# A Minibinder at the Helical Surface of a MobV Relaxase

The starting design is a 73-residue minibinder that lays its first and third helices against a MobV family relaxase from the Bacillus cereus group. The target sequence may represent a single domain of that protein.

Target: MAHVQKYTKGNVQGLSIHWDRKTEKHSNLDIDKERSDLNYDLCEKEGDTLFRMNQRLSEVHALKRNDLKVCADWVVTLPENLKGISEKEQREFFEKTYEFLANRYGGEKNVLSANVHMDETTPHMHFAFIPVVWDKKKQREKVSAKEVLTRKELKTFHQDLDVFLKQEIPHIYKEGILNDKT

Starting design: DHLYEMSEAEKAERARRMKGYIELYRGKMSDAQYQELLRLLADFKNTGSYEAIDAFYDTLMRILGEAARAAAQ

In silico complex, binder last:
Amino acid sequence: MAHVQKYTKGNVQGLSIHWDRKTEKHSNLDIDKERSDLNYDLCEKEGDTLFRMNQRLSEVHALKRNDLKVCADWVVTLPENLKGISEKEQREFFEKTYEFLANRYGGEKNVLSANVHMDETTPHMHFAFIPVVWDKKKQREKVSAKEVLTRKELKTFHQDLDVFLKQEIPHIYKEGILNDKT
Amino acid sequence: DHLYEMSEAEKAERARRMKGYIELYRGKMSDAQYQELLRLLADFKNTGSYEAIDAFYDTLMRILGEAARAAAQ
């Protein structure tokens, strides 16, 4: 149902243009001519994924290593029992899931994109963000996928999302199926 | 280091996006900063390298950060 992948800066540089082409995201730049009209990006920030990444990385501490994971991507798939609901209701599901994820990982400032792909077999969202934590010793924000995506975080993610969706969209999300689809 | 090979179409798309950001933020740049970004864009067009992409965005973010700090004073 939901799983997370991690990417280096180089990974994002190579992949982001392909991600951006699938969604409408840059109204003040005439650059995305190949997007599907069904797909959308729930992140409202200026710029494409690469601009957003470089902007946030300029504000926080990140080690200058090619292997540093600077991006995490939660892939959230529409539950099977929700495939029959309307596209408007499916959008509401992804909008609330975006709200949950953005709040959980330090707010929209850390979000690079939230691309919802509706033109594939099962609708899903790629929620890409920079994993940022407060470094108490250095008194600064730093990039750390290891400290954000801990074993505890990964073990509690699905339950917390399930609880949130039951509370926020009970007219759509009635069963705790996210926990059962691991 | 690893990077996906850039097609000519991808290079053109990336150059178009870089030029778009230069134009979008022109009002936050000195003439010297504007010329610096144009040179970095030209370097990317000539090399097609991810290192050139890094240099462009690092410089763009520095310029925008300087403008933001100046506006806060």

The binder's Tyr21, Tyr25, Tyr57, Leu60, Met61 and Leu64 gather around the target's Phe51. Binder Arg17 forms salt bridges with target Asp20 and Asp48, binder Asp54 pairs with target Lys9, and the binder's N-terminal loop rests on the target helix bearing Gly10 and Gly14.

All structures and outcomes here reflect a prediction model's judgment, not laboratory measurement. Each candidate mutates the binder and is compared with the baseline, the best design so far. Its mutations are carried forward only if it ranks higher.

## The N-terminal loop and the surroundings of target Phe51

Tyr4Leu replaces a loop residue lying against target Gly14 and Leu15. The ranking is essentially unchanged. The leucine finds no lasting partner, binder His2 leaves target Gly10, and binder Glu10 loses its hydrogen bond to target His18, which suggests that these contacts contribute little.

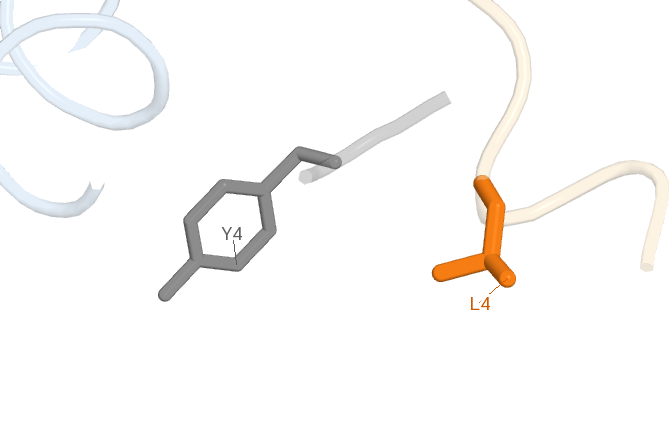
Tyr4Leu, with the old binder laid onto the new pose; close-ups show old side chains in gray, new ones in orange and target residues in blue, though none is near enough here. Throughout, dashed lines are the polar contacts of just the one model drawn; some don't hold up in repeat predictions, and the text doesn't count them.

Tyr21Arg+Leu60Glu changes two residues touching target Phe51. Tyr21 also meets target Leu29 and Gly47 and hydrogen bonds to the side chain and backbone of Asp48. By the model, this candidate is far less likely to bind. It cannot be placed reliably, probably because charges suit a nonpolar patch poorly, although neither mutation can be blamed alone.

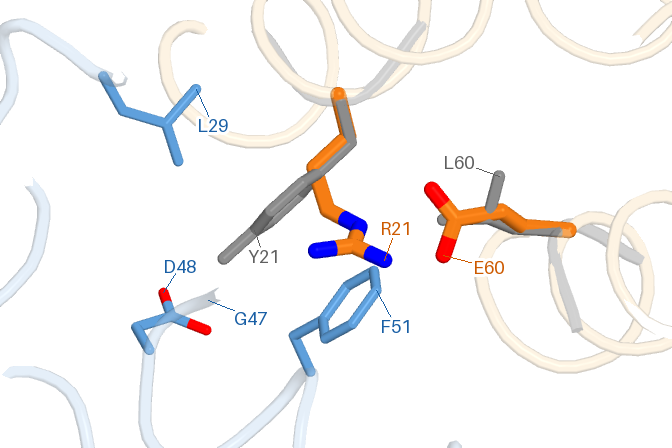
Tyr21Arg+Leu60Glu laid onto the earlier design's pose, with target Leu29, Gly47, Asp48 and Phe51.

Leu64Tyr enlarges a helix 3 residue that leans on target Phe51. The modelled interface deteriorates sharply. The tyrosine only grazes target Gln55, and a new hydrogen bond from binder Tyr25 to target Glu46 does not compensate. The compact leucine seems to fit against Phe51 in a way the rigid ring cannot.

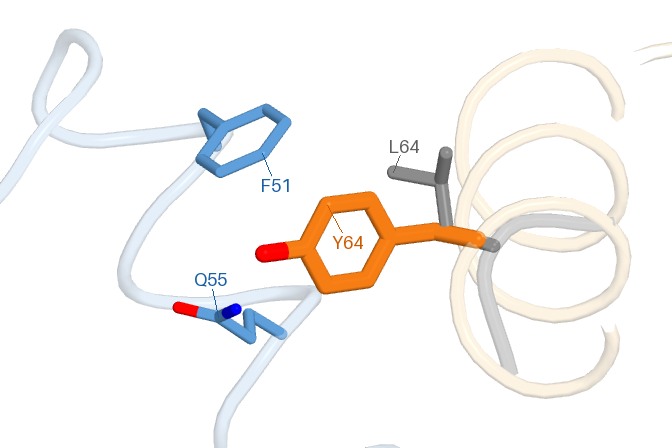
Leu64Tyr beside target Phe51 and Gln55.

Tyr25His alters a ring that reaches target Phe51 from helix 1. It is predicted to impair binding. Histidine makes only faint contact with Phe51, plausibly because it is smaller and more polar.

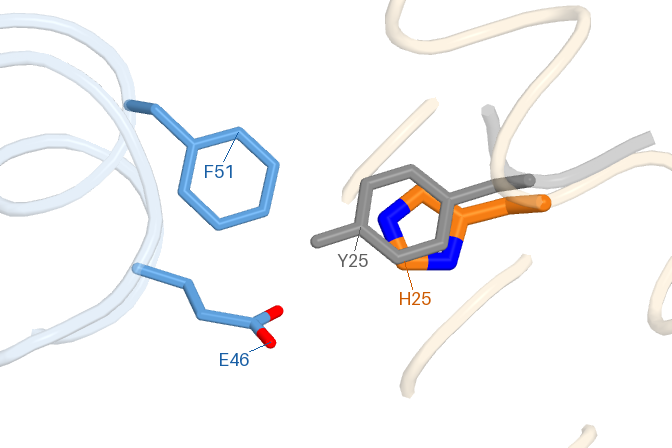
Tyr25His with target Glu46 and Phe51.

Tyr57Gln exchanges the ring lying across target Leu50, Phe51 and Asn54 for an amide. The candidate ranks far lower. No dependable arrangement of the complex emerges, suggesting that this largely hydrophobic surface needs broader nonpolar cover than glutamine offers.

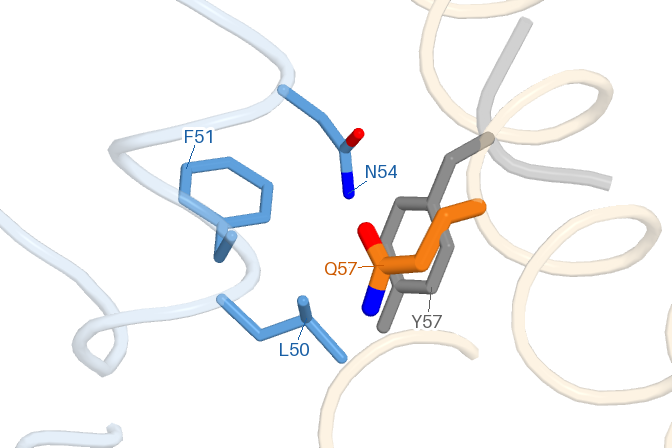
Tyr57Gln with target Leu50, Phe51 and Asn54.

## The end of helix 1 and the adjoining loop

Leu24Arg puts a positive charge where leucine touches target Asn28. The mutation is predicted to improve binding and joins the baseline. Arg24 forms a salt bridge with target Glu46, while some packing is lost elsewhere, including that of binder Tyr21 on target Asp48. The long, basic side chain probably helps by reaching an acid that leucine cannot pair with.

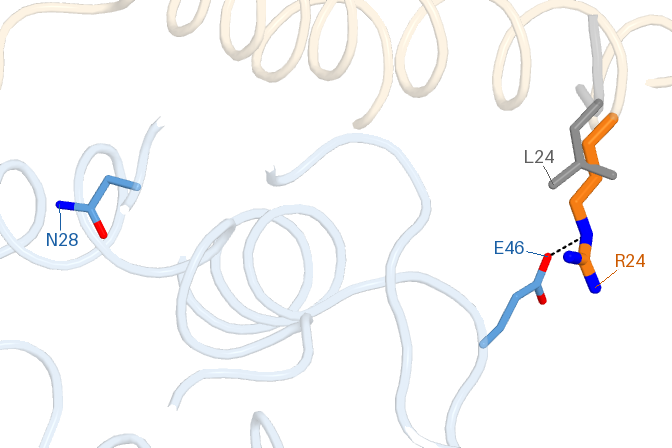
Leu24Arg with target Asn28 and Glu46.

Ser30Thr adds a methyl group to a loop residue with no persistent target contact. Predicted binding holds steady. Threonine likewise stays clear of the target, a likely reason for the indifference, and serine is retained.

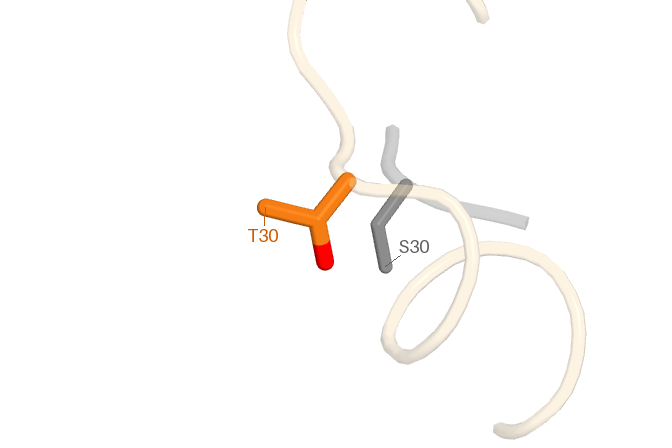
Ser30Thr, with no target residue close enough to draw.

## Helix 3 and the salt bridges

Tyr57Thr+Met61Phe changes the tyrosine over target Leu50, Phe51 and Asn54, together with the methionine spanning target Phe51, Asn54, Gln55 and Ser58. The pair is predicted to diminish binding greatly. The model finds no convincing placement. A ring at position 61 apparently cannot stand in for the one removed at 57, though the two effects are not separated.

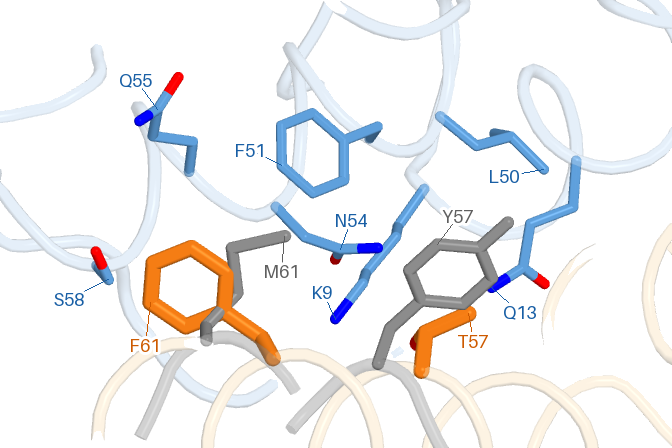
Tyr57Thr+Met61Phe with target Lys9, Gln13, Leu50, Phe51, Asn54, Gln55 and Ser58.

Arg24Asp+Met61Leu reverses the charge paired with target Glu46 and puts a branched chain along the stretch from target Phe51 to Ser58. This candidate ranks lower. The binder shifts, Asp24 has no stable partner, Leu61 misses Ser58, and binder Tyr25 leaves Phe51. Both the lost salt bridge and leucine's shorter reach may contribute.

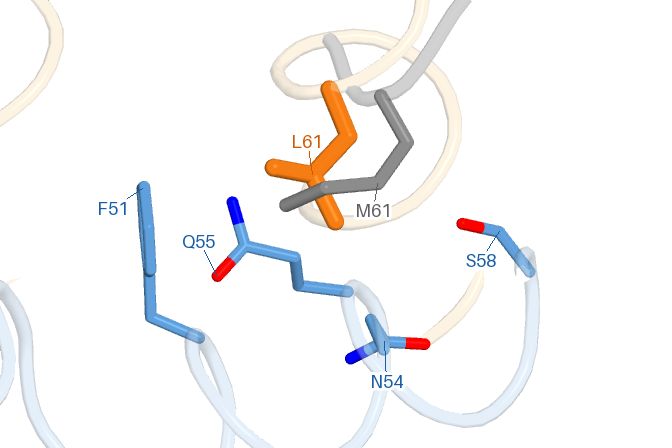
Met61Leu with target Phe51, Asn54, Gln55 and Ser58.

Leu3Ile+Arg17Thr alters a loop contact with target Gly10 and the arginine bridging target Asp20 and Asp48. The modelled interface deteriorates. Ile3 disengages, and Thr17 merely brushes Asp48. As the binder moves, its Glu10 pairs with target Arg21 and its Arg14 with Asp48, but these salt bridges seem an incomplete substitute for the original contacts.

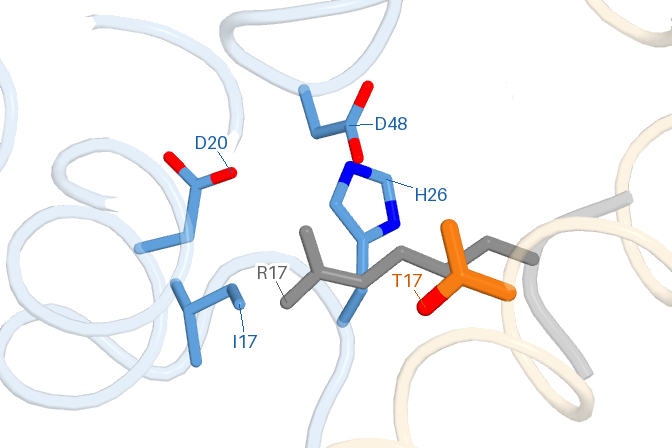
Arg17Thr with target Ile17, Asp20, His26 and Asp48.

Leu3Asn+Asp54Gln changes the same loop residue and neutralizes the aspartate that pairs with target Lys9 and hydrogen bonds to target Gln13. Binding becomes much less likely, by the model. The binder's position is now uncertain. Losing the charge opposite Lys9 is a plausible cause, but the more polar loop may share responsibility.

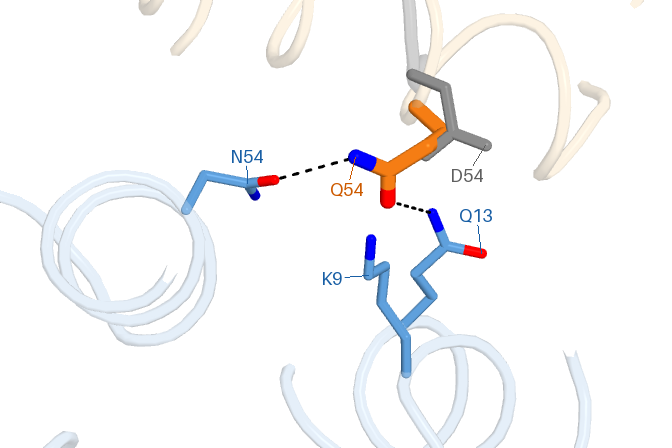
Asp54Gln with target Lys9, Gln13 and Asn54.

Met61Ile changes only the methionine lying along target Phe51, Asn54, Gln55 and Ser58. It ranks far below the baseline. Isoleucine keeps these contacts except Ser58. Hydrophobicity alone thus seems insufficient, and a shorter chain branched next to the backbone may follow the target helix poorly.

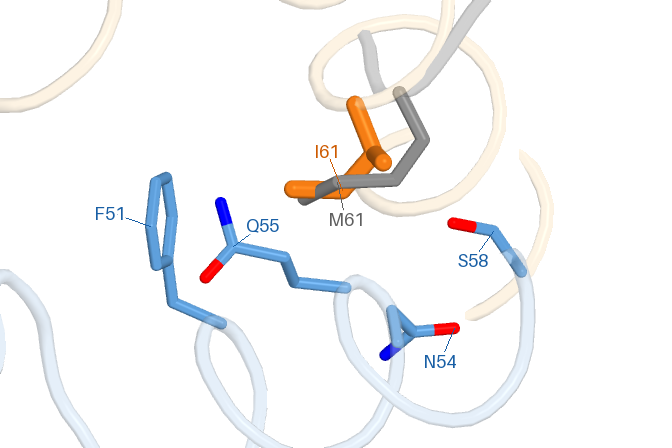
Met61Ile with target Phe51, Asn54, Gln55 and Ser58.

## The shared face of helices 1 and 3

In Tyr25Arg+Tyr57Trp, the first tyrosine touches target Phe51 and, in this baseline, hydrogen bonds to Glu46, while the second covers target Leu50, Phe51 and Asn54. The combination is predicted to impair binding severely. Both replacements keep their partners, with Arg25 forming a salt bridge to Glu46, so the local contacts do not explain the result. The binder does shift, and its Tyr4 leaves target Gly14 and Leu15, perhaps to accommodate the new shapes.

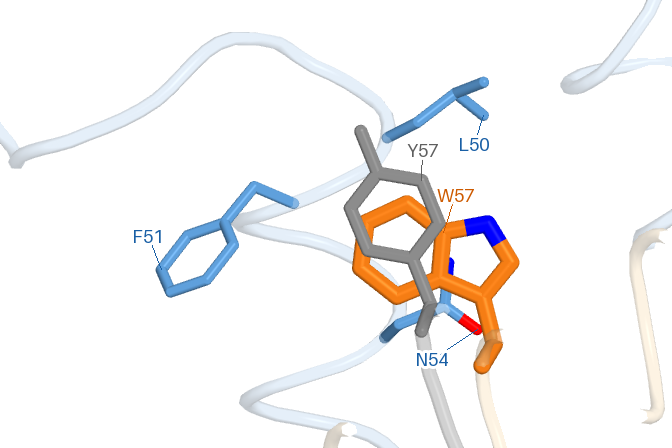
Tyr57Trp with target Leu50, Phe51 and Asn54.

Arg14Lys+Tyr57Phe replaces an arginine that touches target Ile17 and hydrogen bonds to the target's Gln13 backbone, and removes the hydroxyl from the ring over Leu50, Phe51 and Asn54. The candidate ranks about level with the baseline. Lys14 keeps the backbone bond, and Phe57 keeps the ring's contacts. The ring therefore appears to matter more than its hydroxyl.

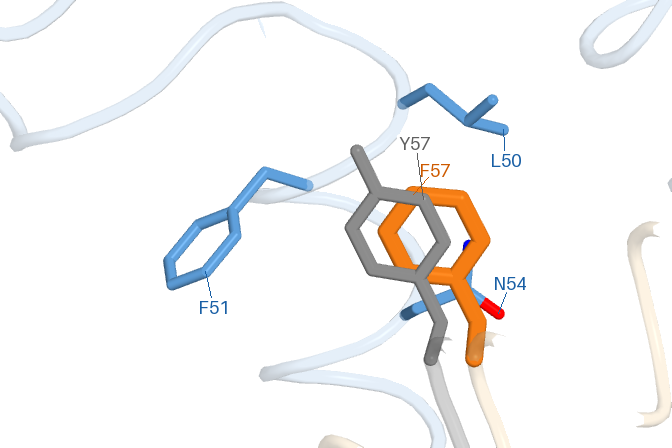
Tyr57Phe with target Leu50, Phe51 and Asn54.

Ala9Phe+Arg17His enlarges an alanine with no regular target partner and replaces the arginine paired with target Asp20 and Asp48. Together they are predicted to diminish binding. Phe9 settles against target Arg21, and His17 touches and hydrogen bonds to Asp48, but the salt bridges are gone. Like threonine, histidine probably lacks the reach and charge these acids favor, though neither is tested alone.

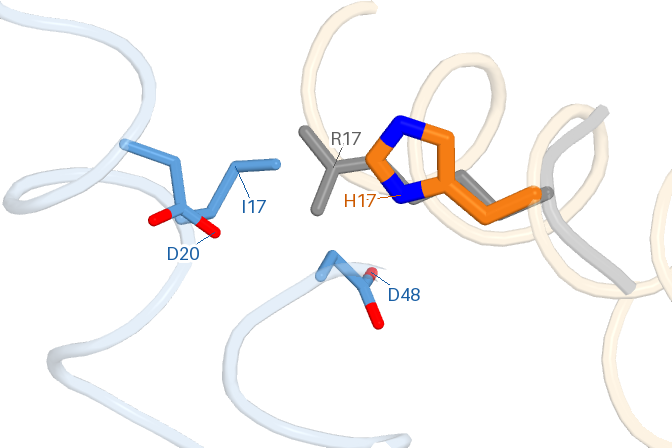
Arg17His with target Ile17, Asp20 and Asp48.

Met61Gln puts a polar chain of similar length where methionine meets target Phe51, Asn54, Gln55 and Ser58. The modelled interface deteriorates greatly. Glutamine hydrogen bonds to the Phe51 backbone and still touches Asn54 and Gln55, but its packing against Phe51 and Ser58 is lost. Taken with isoleucine, this suggests that the position needs both reach and nonpolar character.

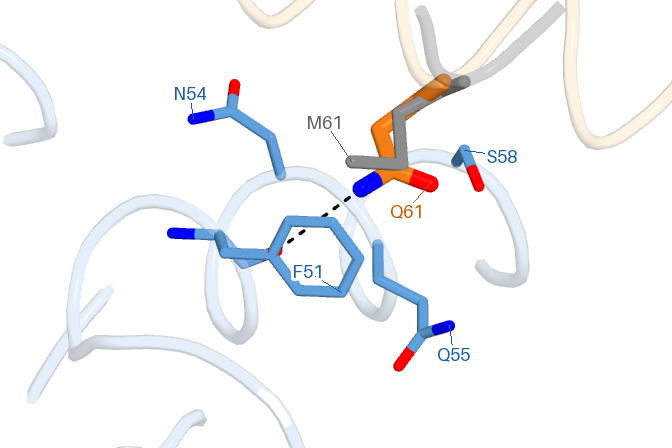
Met61Gln with target Phe51, Asn54, Gln55 and Ser58.

## The surface around target Ile17

Arg14Met+Phe44Tyr changes the arginine on target Ile17 and the Gln13 backbone, along with a helix 2 residue lacking any sustained target contact. The pair is predicted to boost binding, and both mutations enter the baseline. Met14 gives up the backbone bond and lies against target Ile17 and Leu50, while binder Met6 and Tyr50 gain contacts with target Gly14 and Gly10, respectively. Since Tyr44 stays off the target, methionine's hydrophobic bridge is the likelier explanation, but no candidate isolates it.

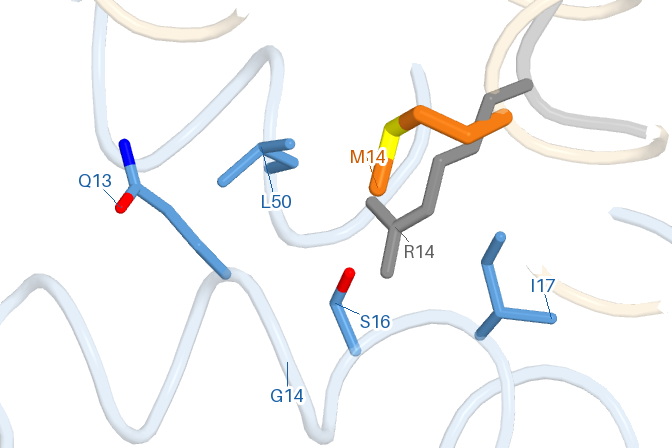
Arg14Met with target Gln13, Gly14, Ser16, Ile17 and Leu50.

Glu10Lys reverses the charge of a residue resting on target Ile17. The candidate ranks much lower. Lysine retains that contact and hydrogen bonds to the target's Gly14 backbone, but binder Leu3 and Tyr50 leave target Gly10, and binder Tyr4 leaves Gly14. Disturbed packing over the glycines, or a positive charge near target Arg21, could account for the drop.

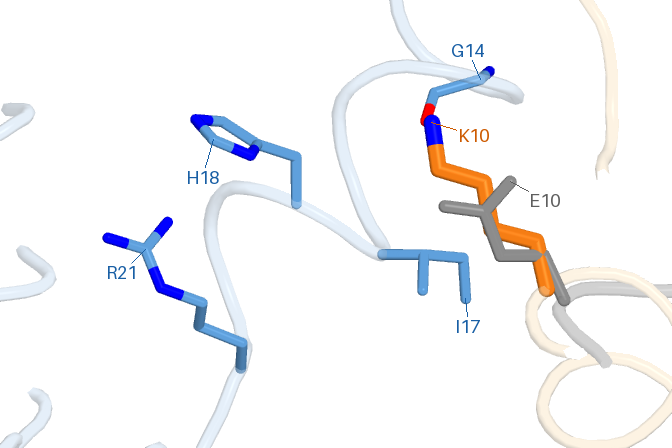
Glu10Lys with target Gly14, Ile17, His18 and Arg21.

## The interface as a whole

The best design overall carries Arg14Met+Leu24Arg+Phe44Tyr. It ranks far higher than the starting design, and its interface is predicted with confidence.

Final design: DHLYEMSEAEKAEMARRMKGYIERYRGKMSDAQYQELLRLLADYKNTGSYEAIDAFYDTLMRILGEAARAAAQ

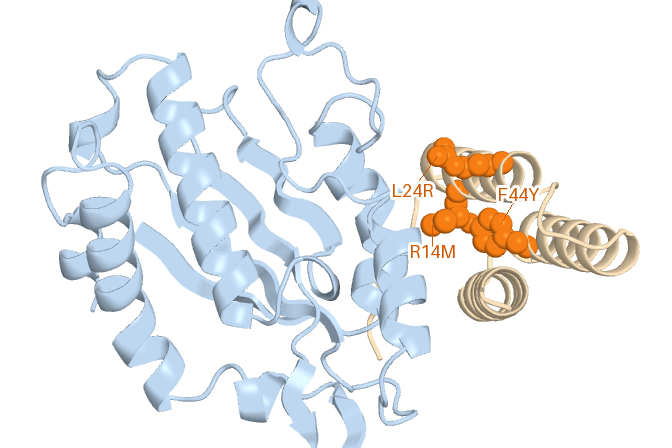
The final complex, with the target in pale blue, the binder in pale orange and side chains that differ from the start as orange spheres.

The predictions favor a closely fitted, largely nonpolar cluster around the target's Leu50 and Phe51. On the binder, this means tyrosines at 21 and 25, a six-membered aromatic ring at 57, leucines at 60 and 64, and a long, unbranched methionine at 61. Methionine at 14 appears to extend the cluster to target Ile17.

Around this core, they favor complementary charges: binder Arg24 facing target Glu46, binder Arg17 facing target Asp20 and Asp48, and binder Asp54 facing target Lys9. The evidence for binder positions 14, 17, 21, 54 and 60 comes only from paired mutations and is less certain. Loop positions 4 and 30 tolerate the substitutions tried.

By the model, a design should avoid polar replacements for Tyr57 and Met61, branching at 61, a bulky ring at 64, histidine at 25, lysine at 10, and removal of the charges that meet the target's acids. An added hydrogen bond is no assurance of better predicted binding when it comes at the expense of packing.